# Fitting a nanobody to a YcxB-like domain

An exposed tryptophan poses a double problem for a binder: its broad ring needs nonpolar cover, while its ring NH needs a hydrogen-bond partner. On the YcxB-like protein domain-containing protein from Streptomonospora, Trp68 sits in a helix with the charged Glu64 and Arg67, near a largely nonpolar stretch of loop and strand from Pro44 to Pro53.

Target sequence: MAWSAQEDGRQYEDAYRLQEIVGRRWLVMWGPASRRFWGFHRGPVLMAPLAAPTAPQLRDAITEAERWLPPSPH

Starting nanobody (VHH): QVQLQESGGGLVQAGGSLRLSCAASGHTFSISTMGWFRQAPGKEREFVGAIIVSGGQTSYADSVKDRFTISRDNAKNTVYLEMNNLKPEDTAVYYCAAFRPYSASSPGSAPRTYWGQGTQVTVSS

Predicted complex (target, then binder):
Amino acid sequence: MAWSAQEDGRQYEDAYRLQEIVGRRWLVMWGPASRRFWGFHRGPVLMAPLAAPTAPQLRDAITEAERWLPPSPH
Amino acid sequence: QVQLQESGGGLVQAGGSLRLSCAASGHTFSISTMGWFRQAPGKEREFVGAIIVSGGQTSYADSVKDRFTISRDNAKNTVYLEMNNLKPEDTAVYYCAAFRPYSASSPGSAPRTYWGQGTQVTVSS
């Protein structure tokens, strides 16, 4: 499937907004080759990377995955 | 669909040990993480620990770190919780859980945690 800067512009904006919502515990990015939003947990080694076709679906995956994470240590 | 069957709960004296088991069946190939939660009366269910299926990495809540160990038998889709040096504060219903992340190949399948029925662990002082 072909992509364009205008189409991917929305995806990059969506990733940026989701990044602000989920905070520093996750790295959120749009993968233009995979056509997926990606979430990488920055904490313990517990979490495999998450991927979803839309930012709302990735947010849902992150929300559910956070039930599995220990409270943030200091 | 994933079914989780826990076993091994019971009554134990403080300082004692128990081993819980959780057998997973059904569509287990999409499960990325398995683990344990617990819920004491009047409290919210809390995370105990988990294991990543593909790599075997484990993580634990601070309250059980160094006393509890999670392991997995790859051949049997079974996860274990070894609980040592048990304290009365560990008294709870323990739930096995399995996490399925979002998959585009299953569009009707939102990210989901599957739960077992729970098994009671009671630690007497």
């Amino acid at each position: 499937m072909a992509w364009s800067a205008q189409e991917d512009g929305r995806q990059y904006e969506d990733a940026y907004r989701l990044q602000e919502i989920v905070g520093r515990r996750w790295l959120v990015m749009w993968g233009p080759a995979s056509r997926r939003f990606w979430g990488f947990h920055r904490g313990p080694v517990l979490m495999a990377p998450l991927a979803a076709p839309t930012a709302p679906q990735l947010r849902d995956a992150i929300t559910e995955a956070e039930r599995w994470l220990p409270p943030s240590p200091h | 669909q994933v079914q989780l069957q826990e076993s091994g709960g019971g009554l134990v004296q403080a300082g004692g040990s128990l081993r819980l088991s959780c057998a997973a069946s059904g569509h287990t190939f999409s499960i990325s993480t398995m683990g344990w939660f617990r819920q004491a009366p009047g409290k919210e269910r809390e995370f105990v620990g988990a294991i990543i299926v593909s790599g075997g990495q484990t993580s634990y809540a601070d309250s059980v770190k160094d006393r509890f160990t999670i392991s997995r038998d790859n051949a049997k889709n079974t996860v274990y919780l070894e609980m040592n040096n048990l304290k009365p504060e560990d008294t709870a219903v323990y739930y096995c859980a399995a996490f399925r992340p979002y998959s585009a190949s299953s569009p009707g399948s939102a990210p989901r945690t599957y739960w077992g029925q729970g098994t009671q662990v009671t630690v007497s002082s």

Structures and effects were all computed, with each change judged from a predicted interface and nothing measured in the laboratory. Numbering runs sequentially along each chain rather than by an antibody scheme.

The starting binder surrounded target Trp68 with Thr33, Phe37, Phe47, Ala50, Ala97, Phe99 and Thr113. Each trial modified the best design so far, the current lead, and was compared with it.

## Trial 1: T33S/P111A/R112K

Binder Thr33 in CDR1 rested on target Trp68, while in CDR3 Pro111 met target Ala61 and Arg112 grazed target Glu64. The changes gave a predicted gain and were carried forward. All three new residues kept the same partners, so the contacts do not explain the improvement.

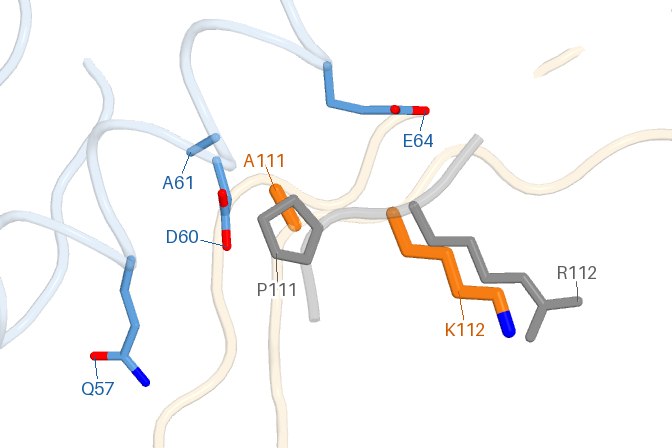
P111A/R112K, with old side chains in gray, new ones in orange, and target Gln57, Asp60, Ala61 and Glu64 in blue. Here and below, any dashes link polar atoms that lie close in one sampled model; the discussion ignores those that don't recur across predictions.

## Trial 2: K112R/T113I

Binder Lys112 only brushed target Glu64, whereas its neighbor Thr113 hydrogen-bonded to target Glu64 and Trp68. Predicted affinity fell sharply, and no reliable pose emerged. Arginine had been accommodated in the starting design, so suspicion falls on isoleucine, which is branched like threonine but lacks its hydroxyl.

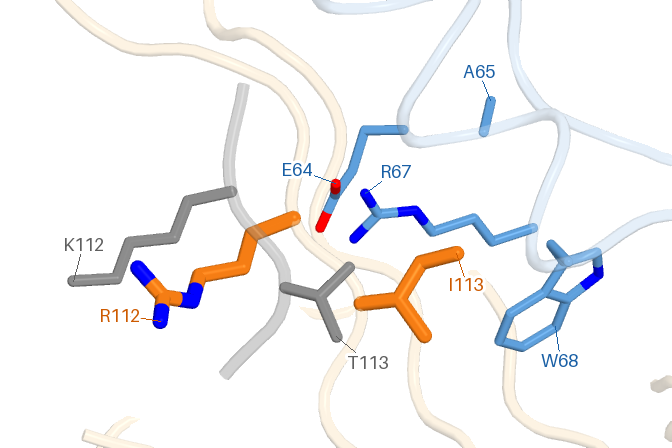
K112R/T113I beside target Glu64, Ala65, Arg67 and Trp68.

## Trial 3: F29S/P101I

In the binder, Phe29 of CDR1 had no consistent target contact, and Pro101 of CDR3 lightly touched target Leu50 and Ala61. The pair was computed to be strongly unfavorable, leaving the binder's placement uncertain. Phe29 may support CDR1 from within, although this trial alone could not separate the changes.

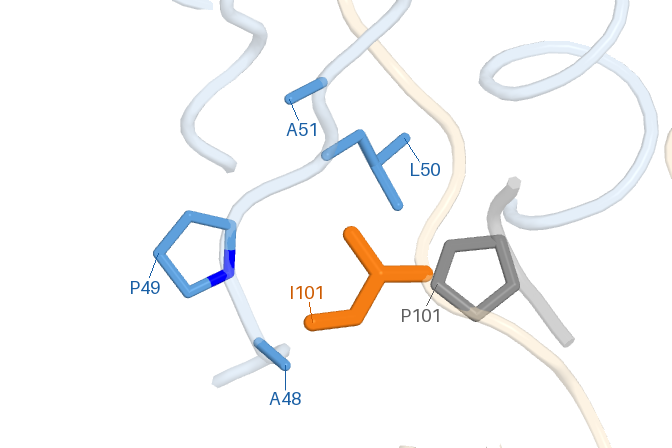
P101I overlaid on the earlier pose, near target Ala48, Pro49, Leu50 and Ala51.

## Trial 4: P101I/A110G

The same replacement of binder Pro101 was paired with glycine in place of Ala110, a CDR3 residue without a steady partner. Predicted binding improved, making this the current lead.

The pose shifted: Ile101 lay against target Ala48 and Leu50, and Gly110 formed a backbone-to-backbone hydrogen bond with target Ala51. Binder Ala104 gained a backbone hydrogen bond to target Arg36, and binder Trp115 met target Arg67, while binder Ile52, Phe99 and Tyr102 left target Met47, Leu50 and Ala52, respectively. Isoleucine plausibly suits the nonpolar patch, and glycine may let the loop approach the strand, but neither was tested alone. The result also points to F29S as the likelier problem in trial 3.

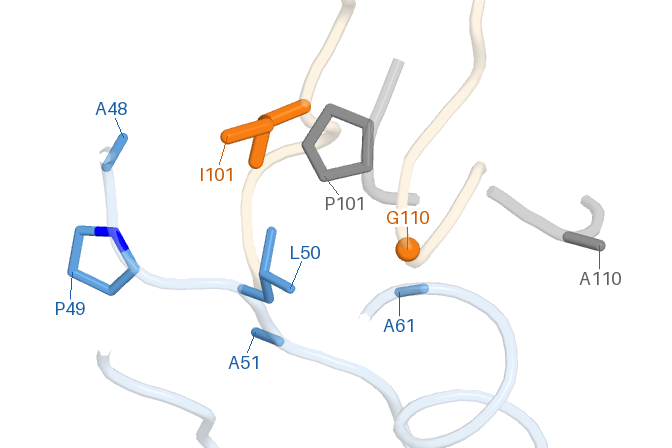
P101I/A110G with target Ala48, Leu50, Ala51 and Ala61.

## Trial 5: G35R/I52V

Binder Gly35 in CDR1 lay just within reach of target Trp68, and Ile52 in CDR2 contacted target Leu46. A large predicted loss followed, with no dependable pose. Arginine probably cannot fit so close to the tryptophan, though the shorter valine may also have cost packing.

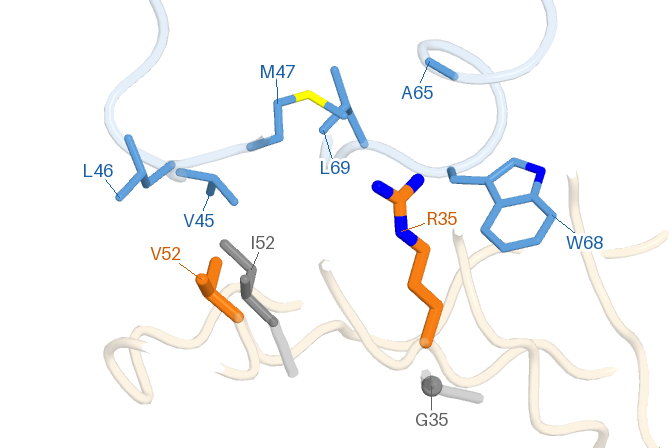
G35R/I52V near target Val45, Leu46, Met47 and Trp68.

## Trial 6: S33T/S59V

Binder Ser33 sat against target Trp68, and Ser59 in CDR2 against target Pro70. Predicted binding was weaker. Both contacts nevertheless survived, Val59 also reached target Val45, and binder Phe99 picked up target Met47. The contacts leave the loss unexplained, and show that added packing need not be favorable.

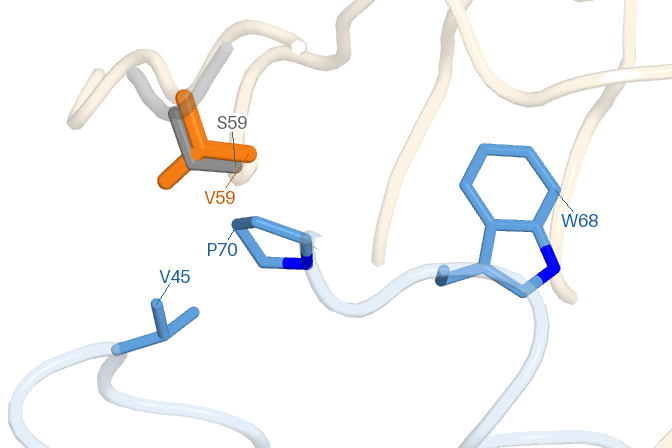
S59V beside target Val45, Trp68 and Pro70.

## Trial 7: F99T/K112R

Phe99 in the binder's CDR3 covered target Glu64, Ala65 and Trp68, while binder Lys112 was marginal to that glutamate. Predicted binding was greatly reduced, and the complex could not be modelled with confidence. A small, polar threonine probably cannot replace an aromatic ring across this helix face.

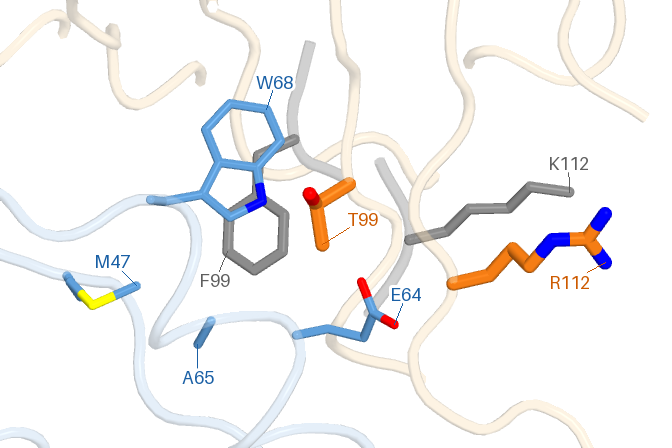
F99T/K112R with target Met47, Glu64, Ala65 and Trp68.

## Trial 8: F99R/I101S/S109T

These changes replaced binder Phe99 on the target helix, Ile101 on target Ala48 and Leu50, and Ser109 on target Pro53. Together they were computed to be highly unfavorable. No trustworthy pose remained, plausibly because charged and polar groups had replaced two hydrophobic side chains facing mostly nonpolar surface.

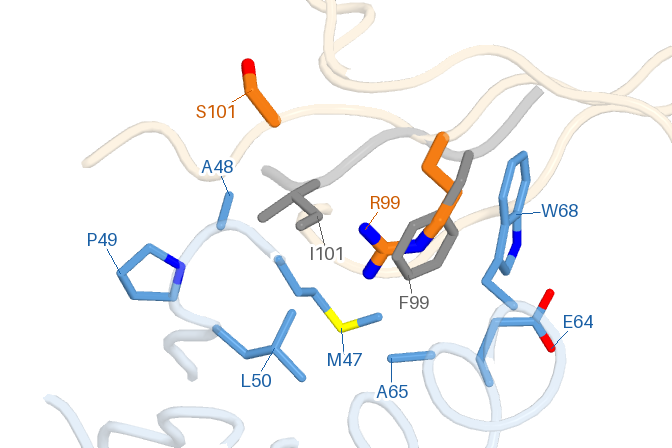
F99R/I101S near target Ala48, Leu50, Glu64 and Trp68.

## Trial 9: F99L/T113I

Binder Phe99 and Thr113 both engaged target Glu64 and Trp68. With aliphatic residues at both positions, predicted affinity dropped steeply and the pose was unresolved. Hydrophobicity alone thus appears insufficient: leucine lacks the flat ring and isoleucine the hydroxyl, though T113I could account for the loss by itself.

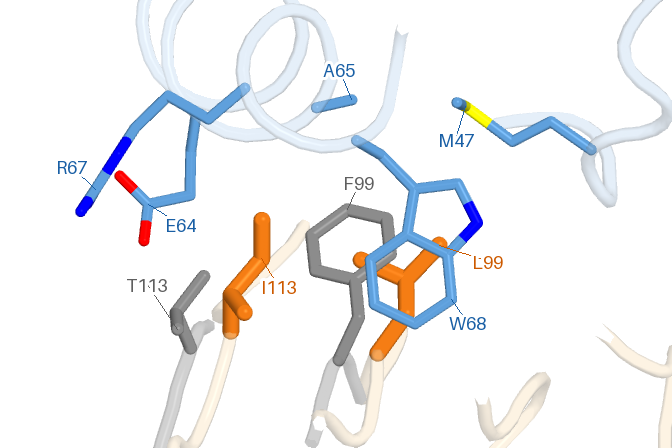
F99L/T113I beside target Glu64, Ala65, Arg67 and Trp68.

## Trial 10: G35K/A104D

Binder Gly35 bordered target Trp68, while Ala104 in CDR3 nestled against target Arg36 and Trp38, its backbone bonded to the arginine. The outcome was a large predicted loss without a credible pose. Lysine may have crowded the tryptophan, as suggested for arginine. Aspartate might have paired with target Arg36, but its charge would be costly to bury.

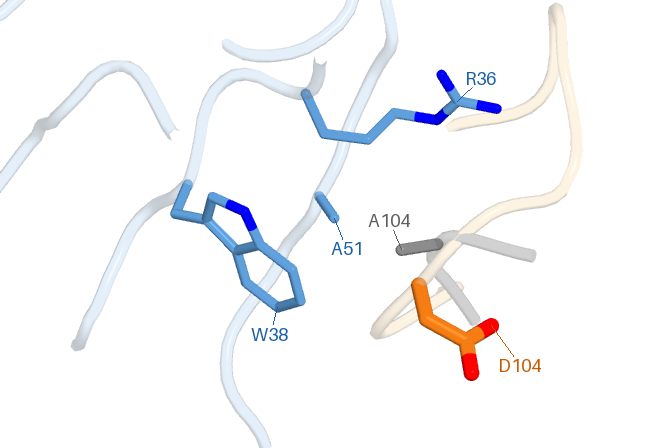
A104D with target Arg36, Trp38 and Ala51.

## Trial 11: Q57I/A97P/T113L

Binder Gln57 in CDR2 hydrogen-bonded to the backbone of target Pro44, and Ala97 and Thr113 in CDR3 both contacted target Trp68. Predicted binding was far weaker, and new contacts could not be assigned. Two changes removed hydrogen-bonding side chains, and proline may have distorted the base of CDR3; any of them could be responsible.

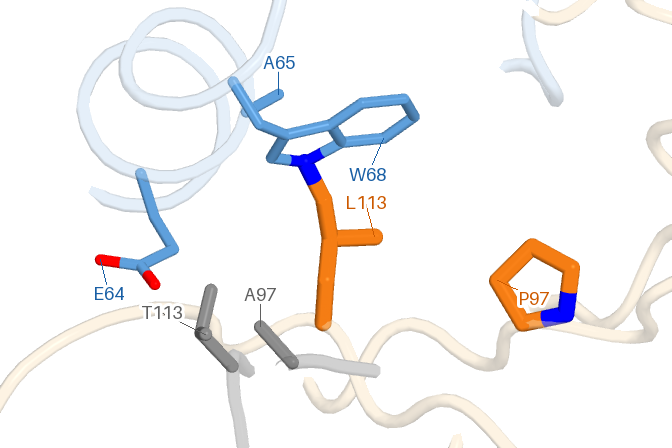
A97P/T113L near target Glu64, Ala65 and Trp68.

## Trial 12: S59D/S109M

Binder Ser59 and Ser109 leaned on target Pro70 and Pro53, respectively. Predicted affinity fell heavily, with no well-defined pose. A proline ring offers nothing to compensate aspartate's charge, and methionine may have been too long for its position.

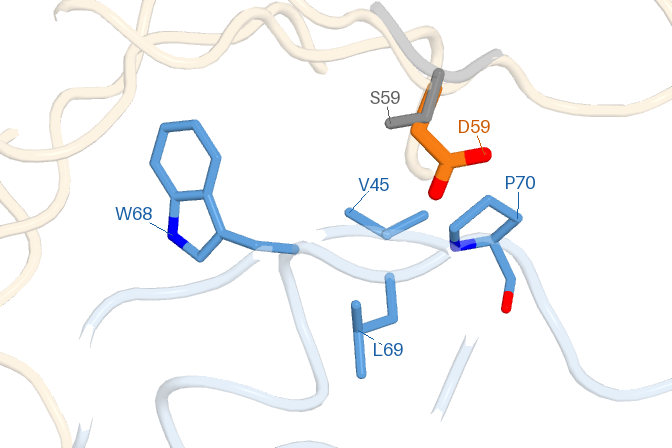
S59D overlaid on the earlier pose, near target Val45, Trp68, Leu69 and Pro70.

## Trial 13: I101P/A104P/A111P

In CDR3, Ile101 contacted target Ala48 and Leu50, Ala104 target Arg36 and Trp38, and Ala111 target Ala61. Proline at all three was computed to be very unfavorable, and the binder could not be reliably placed. The starting design had carried two of these prolines, so the new Pro104, or the combined stiffening, may have obstructed the loop's fit.

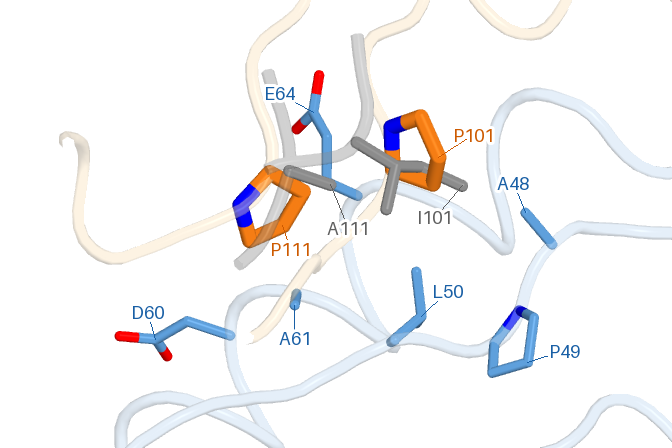
I101P/A111P overlaid on the earlier pose, with target Ala48, Leu50, Ala61 and Glu64.

## Trial 14: Y102F/S109G

Binder Tyr102 in CDR3 no longer had a steady partner, while Ser109 rested on target Pro53. Predicted affinity rose, and the variant became the current lead. Phe102 likewise made no consistent contact, Gly109 only skimmed target Ala51, Ala52 and Pro53, and binder Phe99 gained target Met47. A second glycine may ease the loop's turn beside the strand, but removal of the tyrosine hydroxyl could also have contributed.

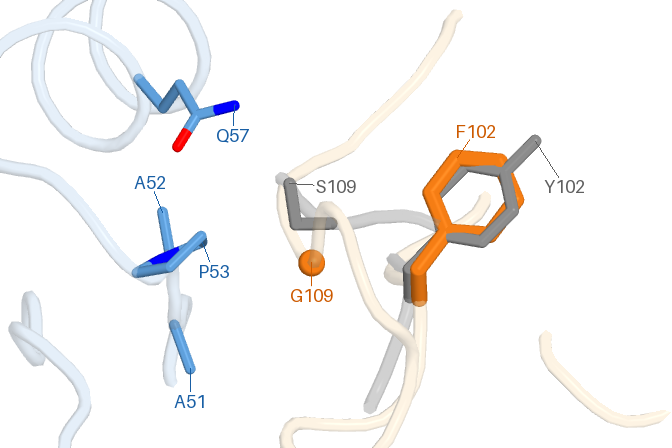
Y102F/S109G beside target Ala51, Ala52, Pro53 and Gln57.

## Trial 15: P107Y/G109L

In CDR3, Pro107 made glancing contact with target Arg36 and Pro53, as Gly109 did with target Ala51 through Pro53. Enlarging both brought a large predicted loss and an uncertain pose. As with methionine at binder position 109, bulk may have disrupted a compact turn.

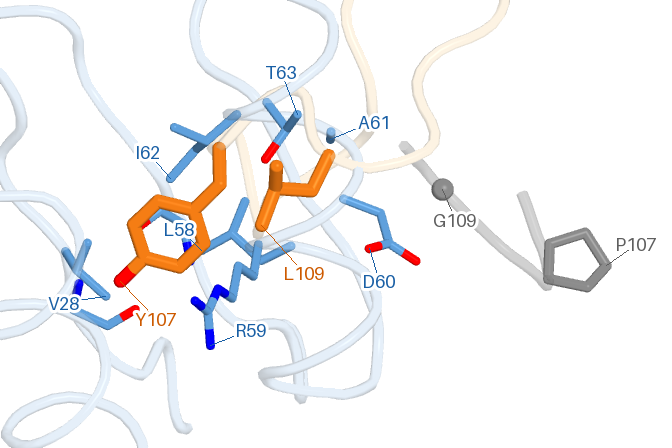
P107Y/G109L overlaid on the earlier pose, near target Trp38, Leu58, Arg59 and Ile62.

## Trial 16: A98R/I101Y/S106Q

Binder Ala98 grazed target Trp68, Ile101 covered target Ala48 and Leu50, and the backbone of binder Ser106 hydrogen-bonded to target Arg36. Predicted binding was much reduced, with no convincing pose. All three CDR3 side chains grew, making crowding plausible without identifying its source.

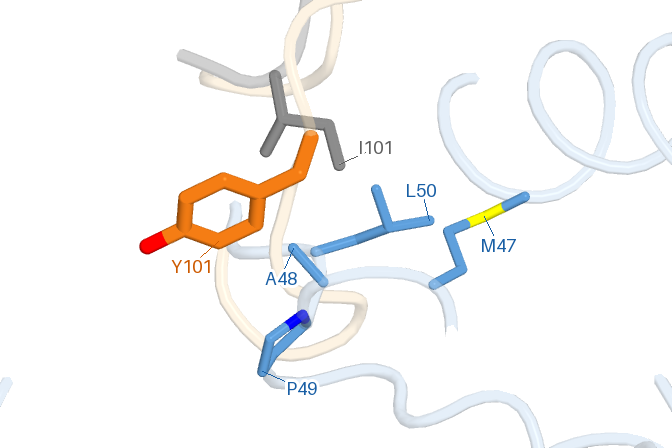
I101Y overlaid on the earlier pose, beside target Met47, Ala48, Pro49 and Leu50.

## Trial 17: Q57E/G109S

Binder Gln57 now hydrogen-bonded to the backbone of target Pro44 and Leu46 and lay against Val45 between them; binder Gly109 skirted target Ala51 through Pro53. Predicted binding became far weaker. In a shifted pose, Glu57 merely brushed target Leu46 and Ser109 target Ala52, while binder Ile52 and Ser59 lost target Val45 and Pro70, respectively. Earlier leads had tolerated Ser109, so Q57E is the likelier cause: glutamate keeps glutamine's shape, but its carboxylate cannot donate a hydrogen bond to a backbone carbonyl.

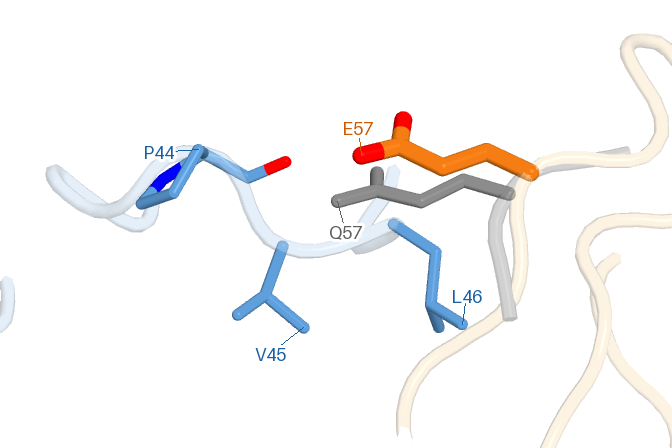
Q57E with target Pro44, Val45 and Leu46.

## The final design and what the target favors

The best design came from trial 14 and carried T33S/P101I/Y102F/S109G/A110G/P111A/R112K. Its interface was confidently modelled, and its predicted binding was far stronger than that of the starting nanobody.

Final sequence: QVQLQESGGGLVQAGGSLRLSCAASGHTFSISSMGWFRQAPGKEREFVGAIIVSGGQTSYADSVKDRFTISRDNAKNTVYLEMNNLKPEDTAVYYCAAFRIFSASSPGGGAKTYWGQGTQVTVSS

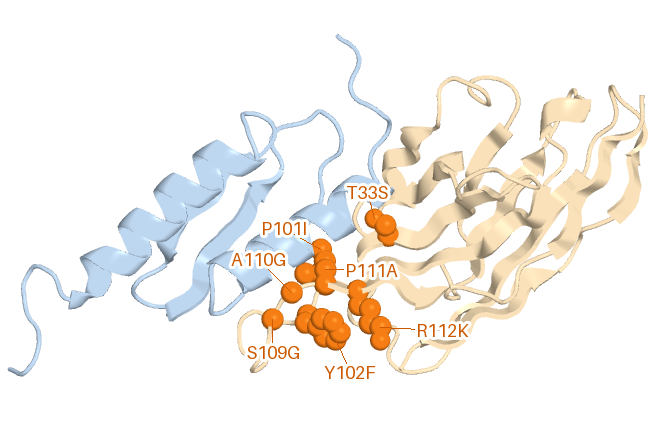
The final complex, with the target in pale blue, the binder in pale orange and side chains that differ from the start as orange spheres.

The predictions favor a binder that encloses target Trp68 with aromatic residues (Phe37, Phe47 and Phe99) and small ones (Ser33, Gly35, Ala50 and Ala97). Binder Thr113 supplies hydrogen bonds to target Glu64 and Trp68, and binder Trp115 covers target Arg67. In CDR2, the favored arrangement has the Gln57 amide facing the target backbone, Ile52 on target Val45 and Ser59 on target Pro70.

Along CDR3, the predictions favor aliphatic Ile101 against target Ala48 and Leu50, small residues at 104 and 106 whose backbones reach target Arg36, and glycines at 109 and 110, the latter bonding to the backbone of target Ala51.

They disfavor replacing binder Phe99, Thr113 or, probably, the noncontacting Phe29. Also disfavored are long basic side chains at binder position 35, acids at 57, 59 or 104, bulk at 107 or 109, and several added prolines in CDR3. Because every trial combined changes, these preferences for individual positions remain inferences.